# Minibinder design against a lipocalin-like domain-containing protein

Target, a lipocalin-like domain-containing protein: MFIIFAFTLIFMIPDPVEPIEGKWMKADGEVLNFVGNGEMVHEIQMQSTWTTDGEDLTLISQLNYMDASQQVTSQLIVQNVKFTITEDENGMWWHWQSILINDIEQEISEDQCALLLRTSVAENTYEYSVISTSYNDEKPESCTQNP

Starting minibinder, 94 residues: QKVSLFNPLLIEVNADEGGGDLPDVVLTVTDNLFEKDKYLIKGFNKKGEVSEFIVPKDAEKWVIDVVMENGDTLIITLDKNFKVIDKEVIPAPQ

The predicted pose of the binder on its target:
């Protein structure tokens, strides 16, 4: 007698957690927080978004600052990064592919790689420097090319 | 060595030549985001305490000071190629 409601296979599925999400420390102690809504939070006044496609990270930042003459300067910064997550998931190697500022491509040296560490394993830059050497064996091959 | 806006250059410094495996101070150098003719140098001791220095790129050398874990101050002179060319230890006040 009653109508059979088909279960819709579509639930409100939360977005999958990306491997890059959460807090990472750079070598200089800056913490980058990749939030699941595509926002990246960091300590300077800059509005940043991120997207990934596999091992490719696109980071788009809008920086507005006042120069010494009190004129506001606006910069759109686009960083294209190839990244790999270490086996223990506590490290991430970055290799910059391009950096554009206001659509002008910046020079990138051959040694444009960096390790980022989860803040859970490195709470400051000194701990970062001590711990980081244990991740050198996972440094991408593209990063071992010298000058 | 080329300094980057987003990828810090690391310099490890020991107060003496026979220091242990771990440095007394770690320096990082980046371009300054707000002043393109300046570097940002950060100095970290073993406690993770930070000192920051904004220095002109066109100087022949820079003098910075970082308080070490034991309370002594390490005064570091860097040349424009980021080589440590002088070090001086100032004992902590007692």
């Amino acid at each position: 007698m009653f109508i059979i409601f088909a279960f819709t296979l579509i639930f409100m599925i939360p977005d999958p957690v990306e491997p890059i999400e959460g807090k990472w420390m750079k070598a200089d102690g800056e913490v980058l927080n990749f939030v699941g809504n595509g926002e990246m939070v960091h300590e300077i006044q800059m509005q940043s978004t991120w997207t990934t496609d596999g091992e490719d990270l696109t980071l788009i930042s809008q920086l507005n600052y006042m120069d010494a003459s009190q004129q506001v300067t606006s910069q759109l910064i686009v960083q294209n990064v190839k990244f790999t997550i270490t086996e223990d998931e506590n490290g991430m190697w970055w290799h910059w592919q391009s950096i554009l500022i206001n659509d002008i491509e910046q020079e990138i040296s051959e040694d444009q790689c960096a390790l980022l560490l989860r803040t859970s394993v490195a709470e400051n830059t000194y701990e970062y420097s001590v711990i980081s050497t244990s991740y050198n064996d996972e440094k991408p091959e593209s990063c071992t090319q010298n000058p | 060595q080329k300094v980057s806006l987003f990828n810090p250059l690391l310099i490890e410094v020991n107060a003496d030549e026979g220091g242990g495996d771990l440095p007394d101070v770690v320096l990082t150098v980046t371009d300054n985001l707000f002043e393109k003719d300046k570097y940002l140098i950060k100095g970290f001791n073993k406690k993770g305490e930070v000192s920051e220095f904004i220095v002109p790129k066109d100087a022949e050398k820079w003098v910075i000071d970082v308080v070490m874990e034991n309370g002594d101050t390490l005064i570091i002179t860097l040349d424009k190629n980021f080589k440590v060319i002088d070090k001086e230890v100032i004992p902590a006040p007692q």

All structures and binding effects described here were computed, not measured.

The site had two main parts. On the target's strands, Ile77, Gln79, Trp96 and Ile99 formed a largely hydrophobic patch under binder Phe6, while target Leu63 and Tyr65 met binder Leu33 and Phe34. On a target helix, Thr125, Tyr126 and Val130 faced binder Leu22, Pro23, Val26, Phe44 and Lys46. The target's loops added Asp28 and Glu107, which formed salt bridges with binder Lys42 and Lys2, respectively.

Each variant was made from, and compared with, the best design up to that point, called the baseline. All edits were in the binder.

## The N-terminal loop, first strand and periphery

For this binder, Ser4Asn was predicted to help binding. Ser4, in the N-terminal loop, had only grazed target Gln112, whereas asparagine formed a hydrogen bond with it, probably because its amide reached farther than the serine hydroxyl. Elsewhere, binder Glu12 gained a hydrogen bond to target Ser129, and binder Lys42 lost its salt bridge with target Asp28. The variant became the baseline.

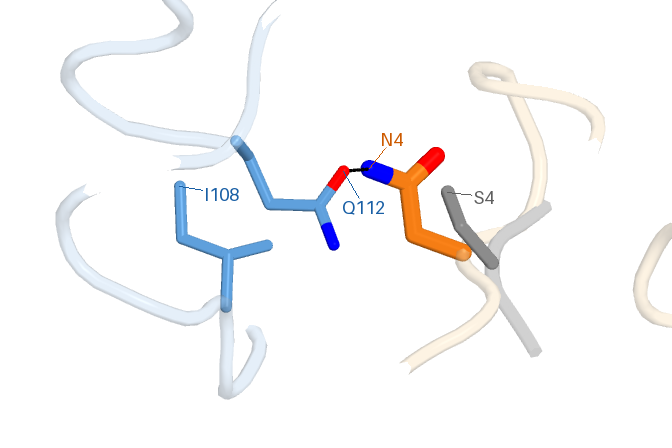
Ser4Asn, with the old side chain in gray, the new one in orange, and target Ile108 and Gln112 in blue. Here and below, any dashes link polar atoms that lie close in one sampled model; a bond that most other predictions lack is treated as absent in the text.

The predicted affinity of Gly18Asp/Lys61Glu/Trp62Tyr exceeded that of the baseline. Position 18 lay in a loop and the other two in the fifth strand, and none had a lasting contact with the target before or after. The edits made the binder more negative, but the contacts did not explain the gain, and no single edit could be credited. All three were carried forward.

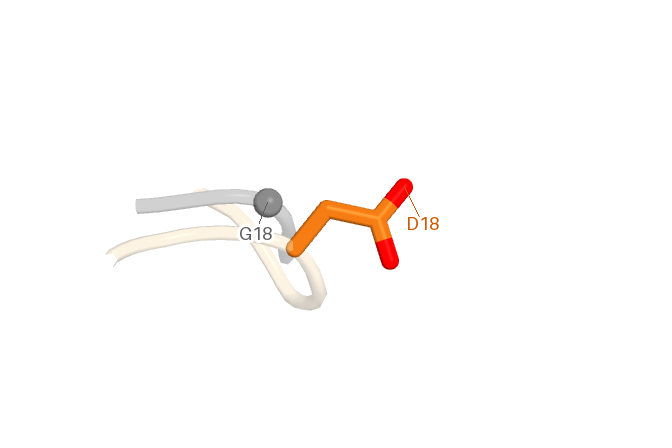
Gly18Asp, with no target residue near enough to be drawn.

Leu10Met had no appreciable effect on modelled binding to the target. Leu10, in the first strand, rested against Ser129 of the target helix, and the longer, more flexible methionine also reached target Tyr128. Meanwhile the salt bridge between binder Lys2 and target Glu107 disappeared, which may have offset the added packing. Leucine was retained.

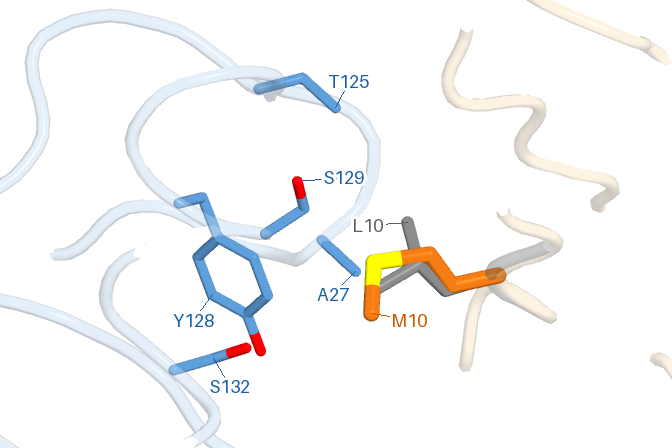
Leu10Met with target Ala27, Thr125, Tyr128, Ser129 and Ser132.

In the modelled complex, the Glu12Pro/Gly43Ala/Lys83Glu variant bound more favorably than the baseline. Proline at position 12, in the first strand, gave up the hydrogen bond to target Ser129, so that bond appeared dispensable. Position 43 in the third strand and position 83 in a loop had no persistent target contact in either form. Proline and alanine both restrict the backbone more than the residues they replaced and might have stiffened the binder, although the contacts themselves offered no explanation. The three edits entered the baseline together.

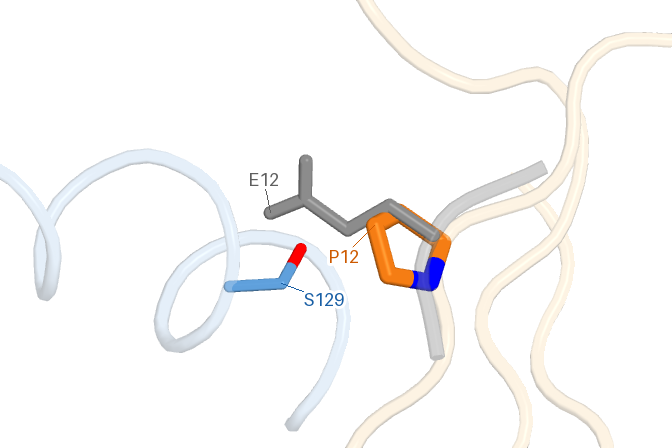
Glu12Pro with target Ser129.

After Val3Ile, the binder was expected to hold the target about as tightly as the baseline did. Neither side chain at this N-terminal loop position settled against the target, so the extra carbon presumably had nothing to bury itself against. Valine stayed.

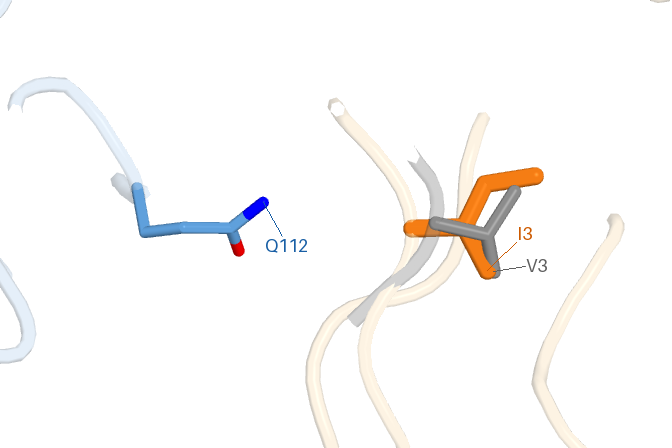
Val3Ile with target Gln112.

## Loops and strands around both parts of the site

Variant Lys2Trp/Asp24Gly/Lys46Leu was predicted to lower affinity sharply. Uncharged tryptophan could not reproduce the salt bridge from the N-terminal loop to target Glu107 and merely brushed that residue. Position 24, in the second strand, remained in marginal contact with target Tyr126, and loop residue 46 still lay against the same tyrosine. Packing was also lost between binder Asn4 and target Gln112, and between binder Phe34 and target Leu63. The broken charge pair and a flexible glycine in a strand were both plausible causes, but neither was tested alone. The edits were discarded.

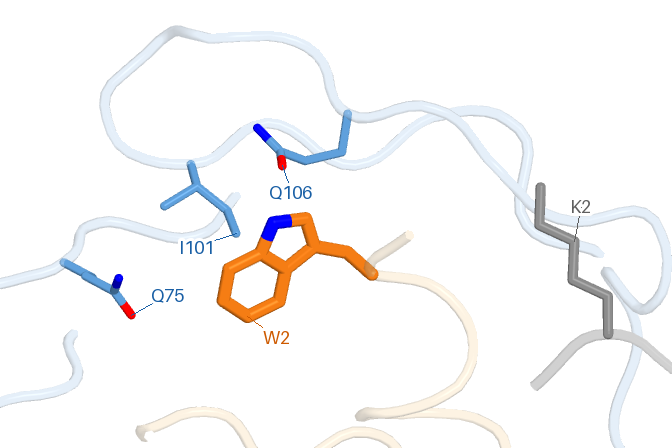
Lys2Trp with target Gln75, Ile101 and Gln106, the old binder overlaid on the new pose.

For this binder, Pro23Thr/Phe34Leu/Lys42Tyr greatly hindered computed binding. Loop residue Phe34 had spanned target Leu63 and Tyr65, whereas the smaller leucine reached only Tyr65. Threonine at loop position 23 preserved the backbone hydrogen bond and packing with target Tyr126, and position 42 in the third strand only skimmed target Asp28 before and after. Reduced hydrophobic cover and the loss of proline's rigidity may both have contributed, though the effects could not be separated. The baseline was unchanged.

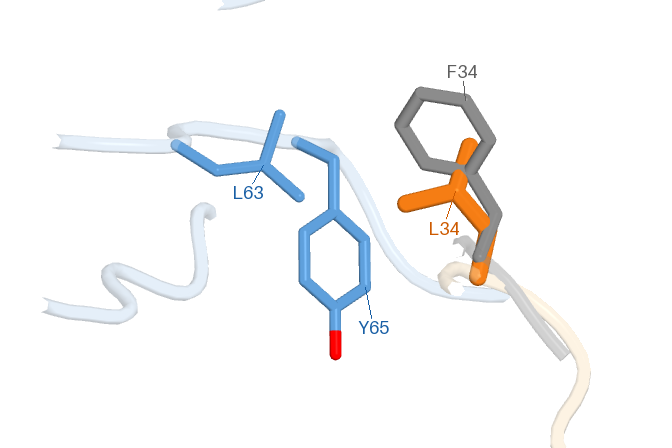
Phe34Leu with target Leu63 and Tyr65.

The predicted affinity conferred by Ala15Asp surpassed that of the baseline. Neither residue at this loop position engaged the target consistently, leaving the gain unexplained by contacts. As with the two combinations already accepted, the binder became more negative, so a longer-range electrostatic effect was possible. Asp15 was kept.

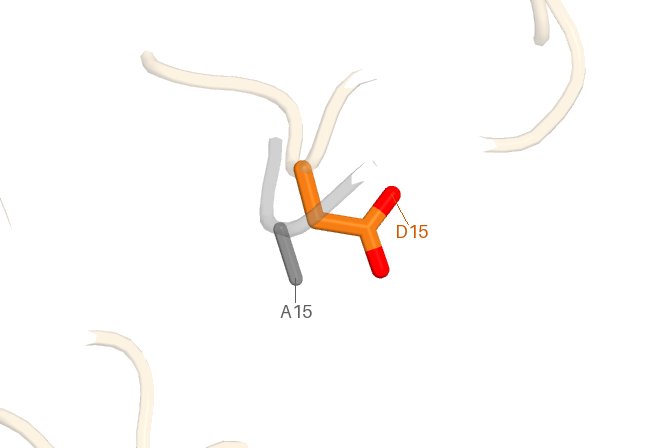
Ala15Asp, with no target residue close enough to show.

Asn7Thr/Leu10Val/Asp24Phe was computed to be strongly unfavorable for binding. In the baseline, loop residue Asn7 had nestled against target Trp96 and Gln112 and hydrogen-bonded to the backbone of target Cys113. On the binder's strands, Leu10 had covered target Tyr128 and Ser129, and Asp24 had lightly touched target Tyr126. The variant could not be placed reliably on the target, so its contacts were unknown. The shorter, beta-branched threonine and valine may have failed to reach the old partners, but no edit could be singled out. None was kept.

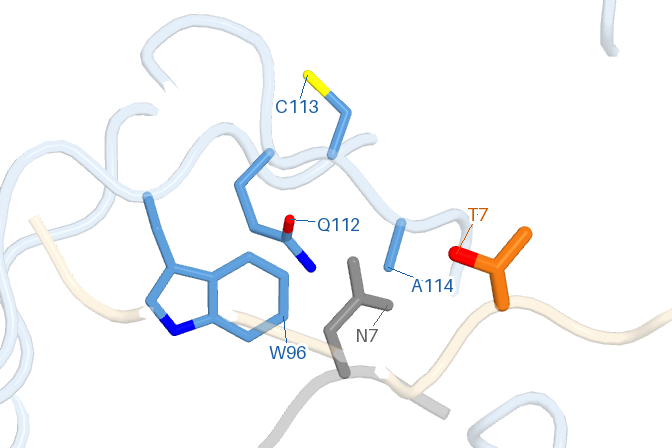
Asn7Thr with target Trp96, Gln112, Cys113 and Ala114, the variant overlaid on the earlier design's pose.

## The helix face around target Tyr126

In the modelled complex, the Lys46Ile variant bound less favorably than the baseline. Both side chains at this loop position leaned on target Tyr126, and binder Leu33 even gained contact with target Leu63. Lysine can lay its flexible chain along an aromatic ring while keeping its charge in water, which may have suited this spot better than a branched hydrocarbon. That reading was also consistent with the earlier variant containing Lys46Leu. Lysine remained.

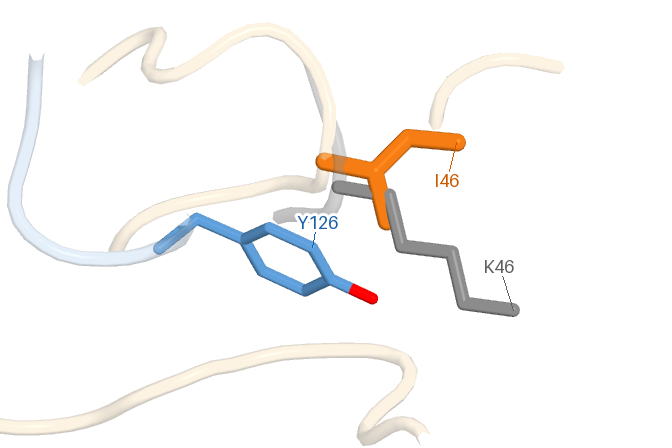
Lys46Ile with target Tyr126.

After Leu22Arg, the binder was predicted to hold the target more loosely than the baseline did. This loop position touched target Val130 in both designs, so the difference probably lay in the chemistry of the contact. Leucine matched the nonpolar valine, whereas arginine brought a charge that gained no salt-bridge partner. The edit was dropped.

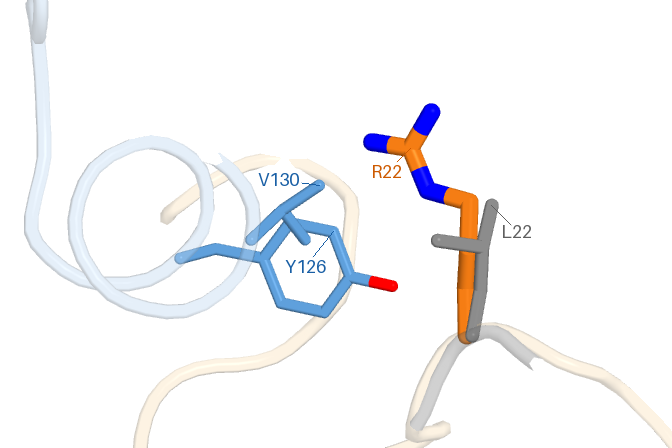
Leu22Arg with target Tyr126 and Val130.

Variant Phe44Ala was classed as affinity-enhancing in the predictions. This third-strand position sat against target Thr125 with or without its ring. The ring thus seemed unnecessary for the contact, and removing it may have let the strand fit more comfortably against the helix. Ala44 joined the baseline.

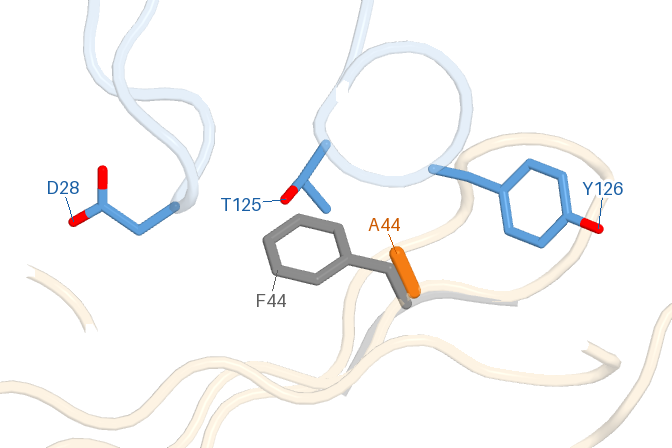
Phe44Ala with target Asp28, Thr125 and Tyr126.

For this binder, Pro23Val was predicted to hinder binding. Valine maintained both the backbone hydrogen bond and the packing with target Tyr126, but neighboring binder Leu22 lost contact with target Val130. Proline probably held the loop in a shape that presented Leu22 to the helix, a role that could also have mattered in the variant containing Pro23Thr, although that one did not lose the contact. Proline was retained.

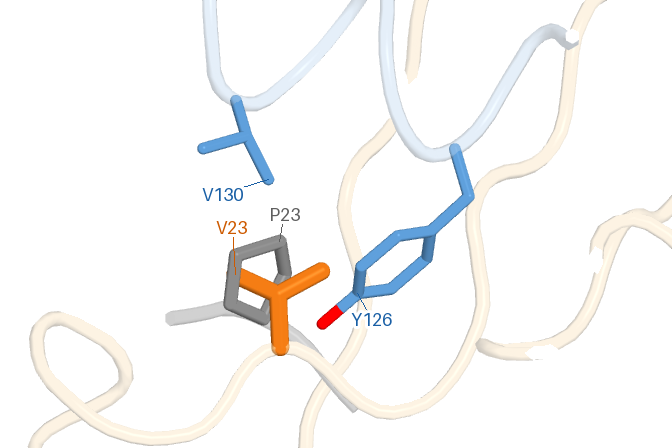
Pro23Val with target Tyr126 and Val130.

The computed affinity of Asn45Phe trailed that of the baseline. Either residue at this third-strand position made only glancing contact with target Tyr126, so the new ring found little target surface to cover. Binder Leu5 and Thr30 gained packing with target Ile101 and Asp28, respectively, and the contacts therefore did not account for the decline. The edit was not carried forward.

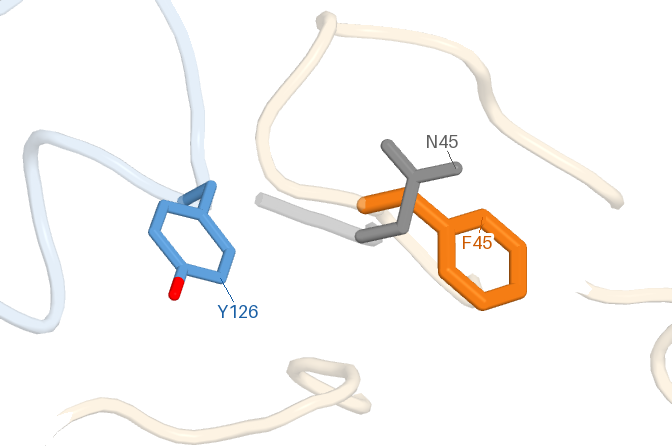
Asn45Phe with target Tyr126.

Val26Phe was unfavorable for predicted binding to the target. Val26, in the second strand, fitted against target Tyr126 and Ser129, and phenylalanine extended to Val130 as well. However, binder Leu10 lost its packing with target Tyr128, as did binder Pro23 with target Tyr126. The large ring seemed to gain its contact by crowding other binder residues off the helix, and valine stayed.

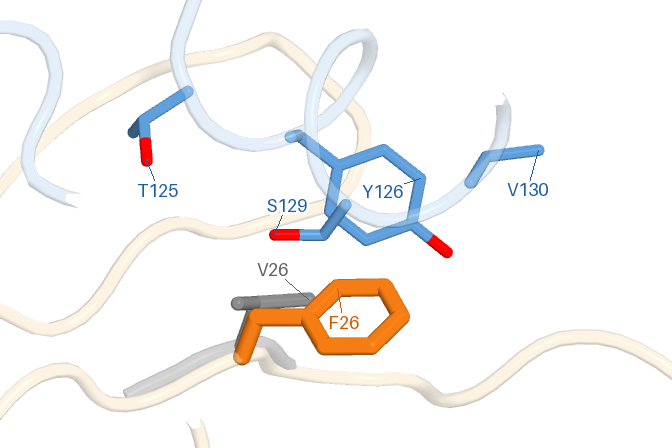
Val26Phe with target Thr125, Tyr126, Ser129 and Val130.

## The interface as a whole

The best design was the baseline established by Phe44Ala. It carried Ser4Asn/Glu12Pro/Ala15Asp/Gly18Asp/Gly43Ala/Phe44Ala/Lys61Glu/Trp62Tyr/Lys83Glu and was predicted to bind far better than the starting design, with a confidently modelled interface.

Final sequence: QKVNLFNPLLIPVNDDEDGGDLPDVVLTVTDNLFEKDKYLIKAANKKGEVSEFIVPKDAEEYVIDVVMENGDTLIITLDKNFEVIDKEVIPAPQ

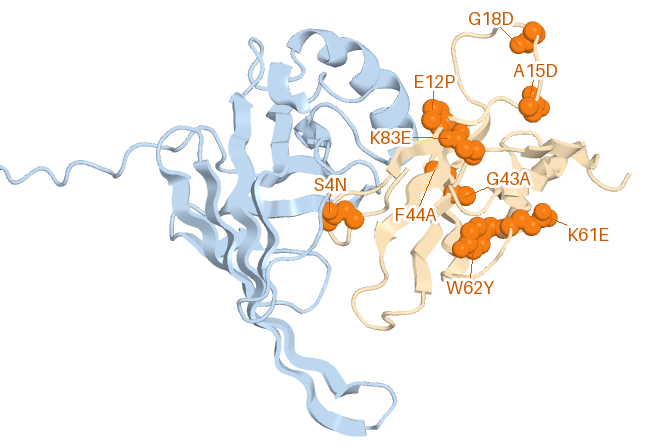
The final complex, with the target in pale blue, the binder in pale orange and side chains that differ from the start as orange spheres.

On the target's strands and loops, the predictions favored a binder with aromatic anchors and well-placed polar groups. Binder Phe6, which was never edited, covered target Ile77, Gln79 and Ile99, and binder Phe34 bridged target Leu63 and Tyr65. The binder's cationic Lys2 paired with target Glu107, its Asn4 and Asn7 hydrogen-bonded to target Gln112, and Asn7 also reached the backbone of target Cys113. Of these choices, only Asn4 was tested alone.

At the target helix, the predictions favored nonpolar Leu22, rigid Pro23, compact Val26, small Ala44 and flexible, charged Lys46 on the binder, with leucine or methionine at position 10. Added negative charge outside the contact surface repeatedly accompanied gains, for uncertain reasons. The predictions argued against arginine at binder position 22, replacing proline at 23, bulky rings at 26, 44 or 45, and branched hydrophobic residues at 46. Extra contacts alone did not reliably improve predicted binding, particularly when existing ones were lost in exchange.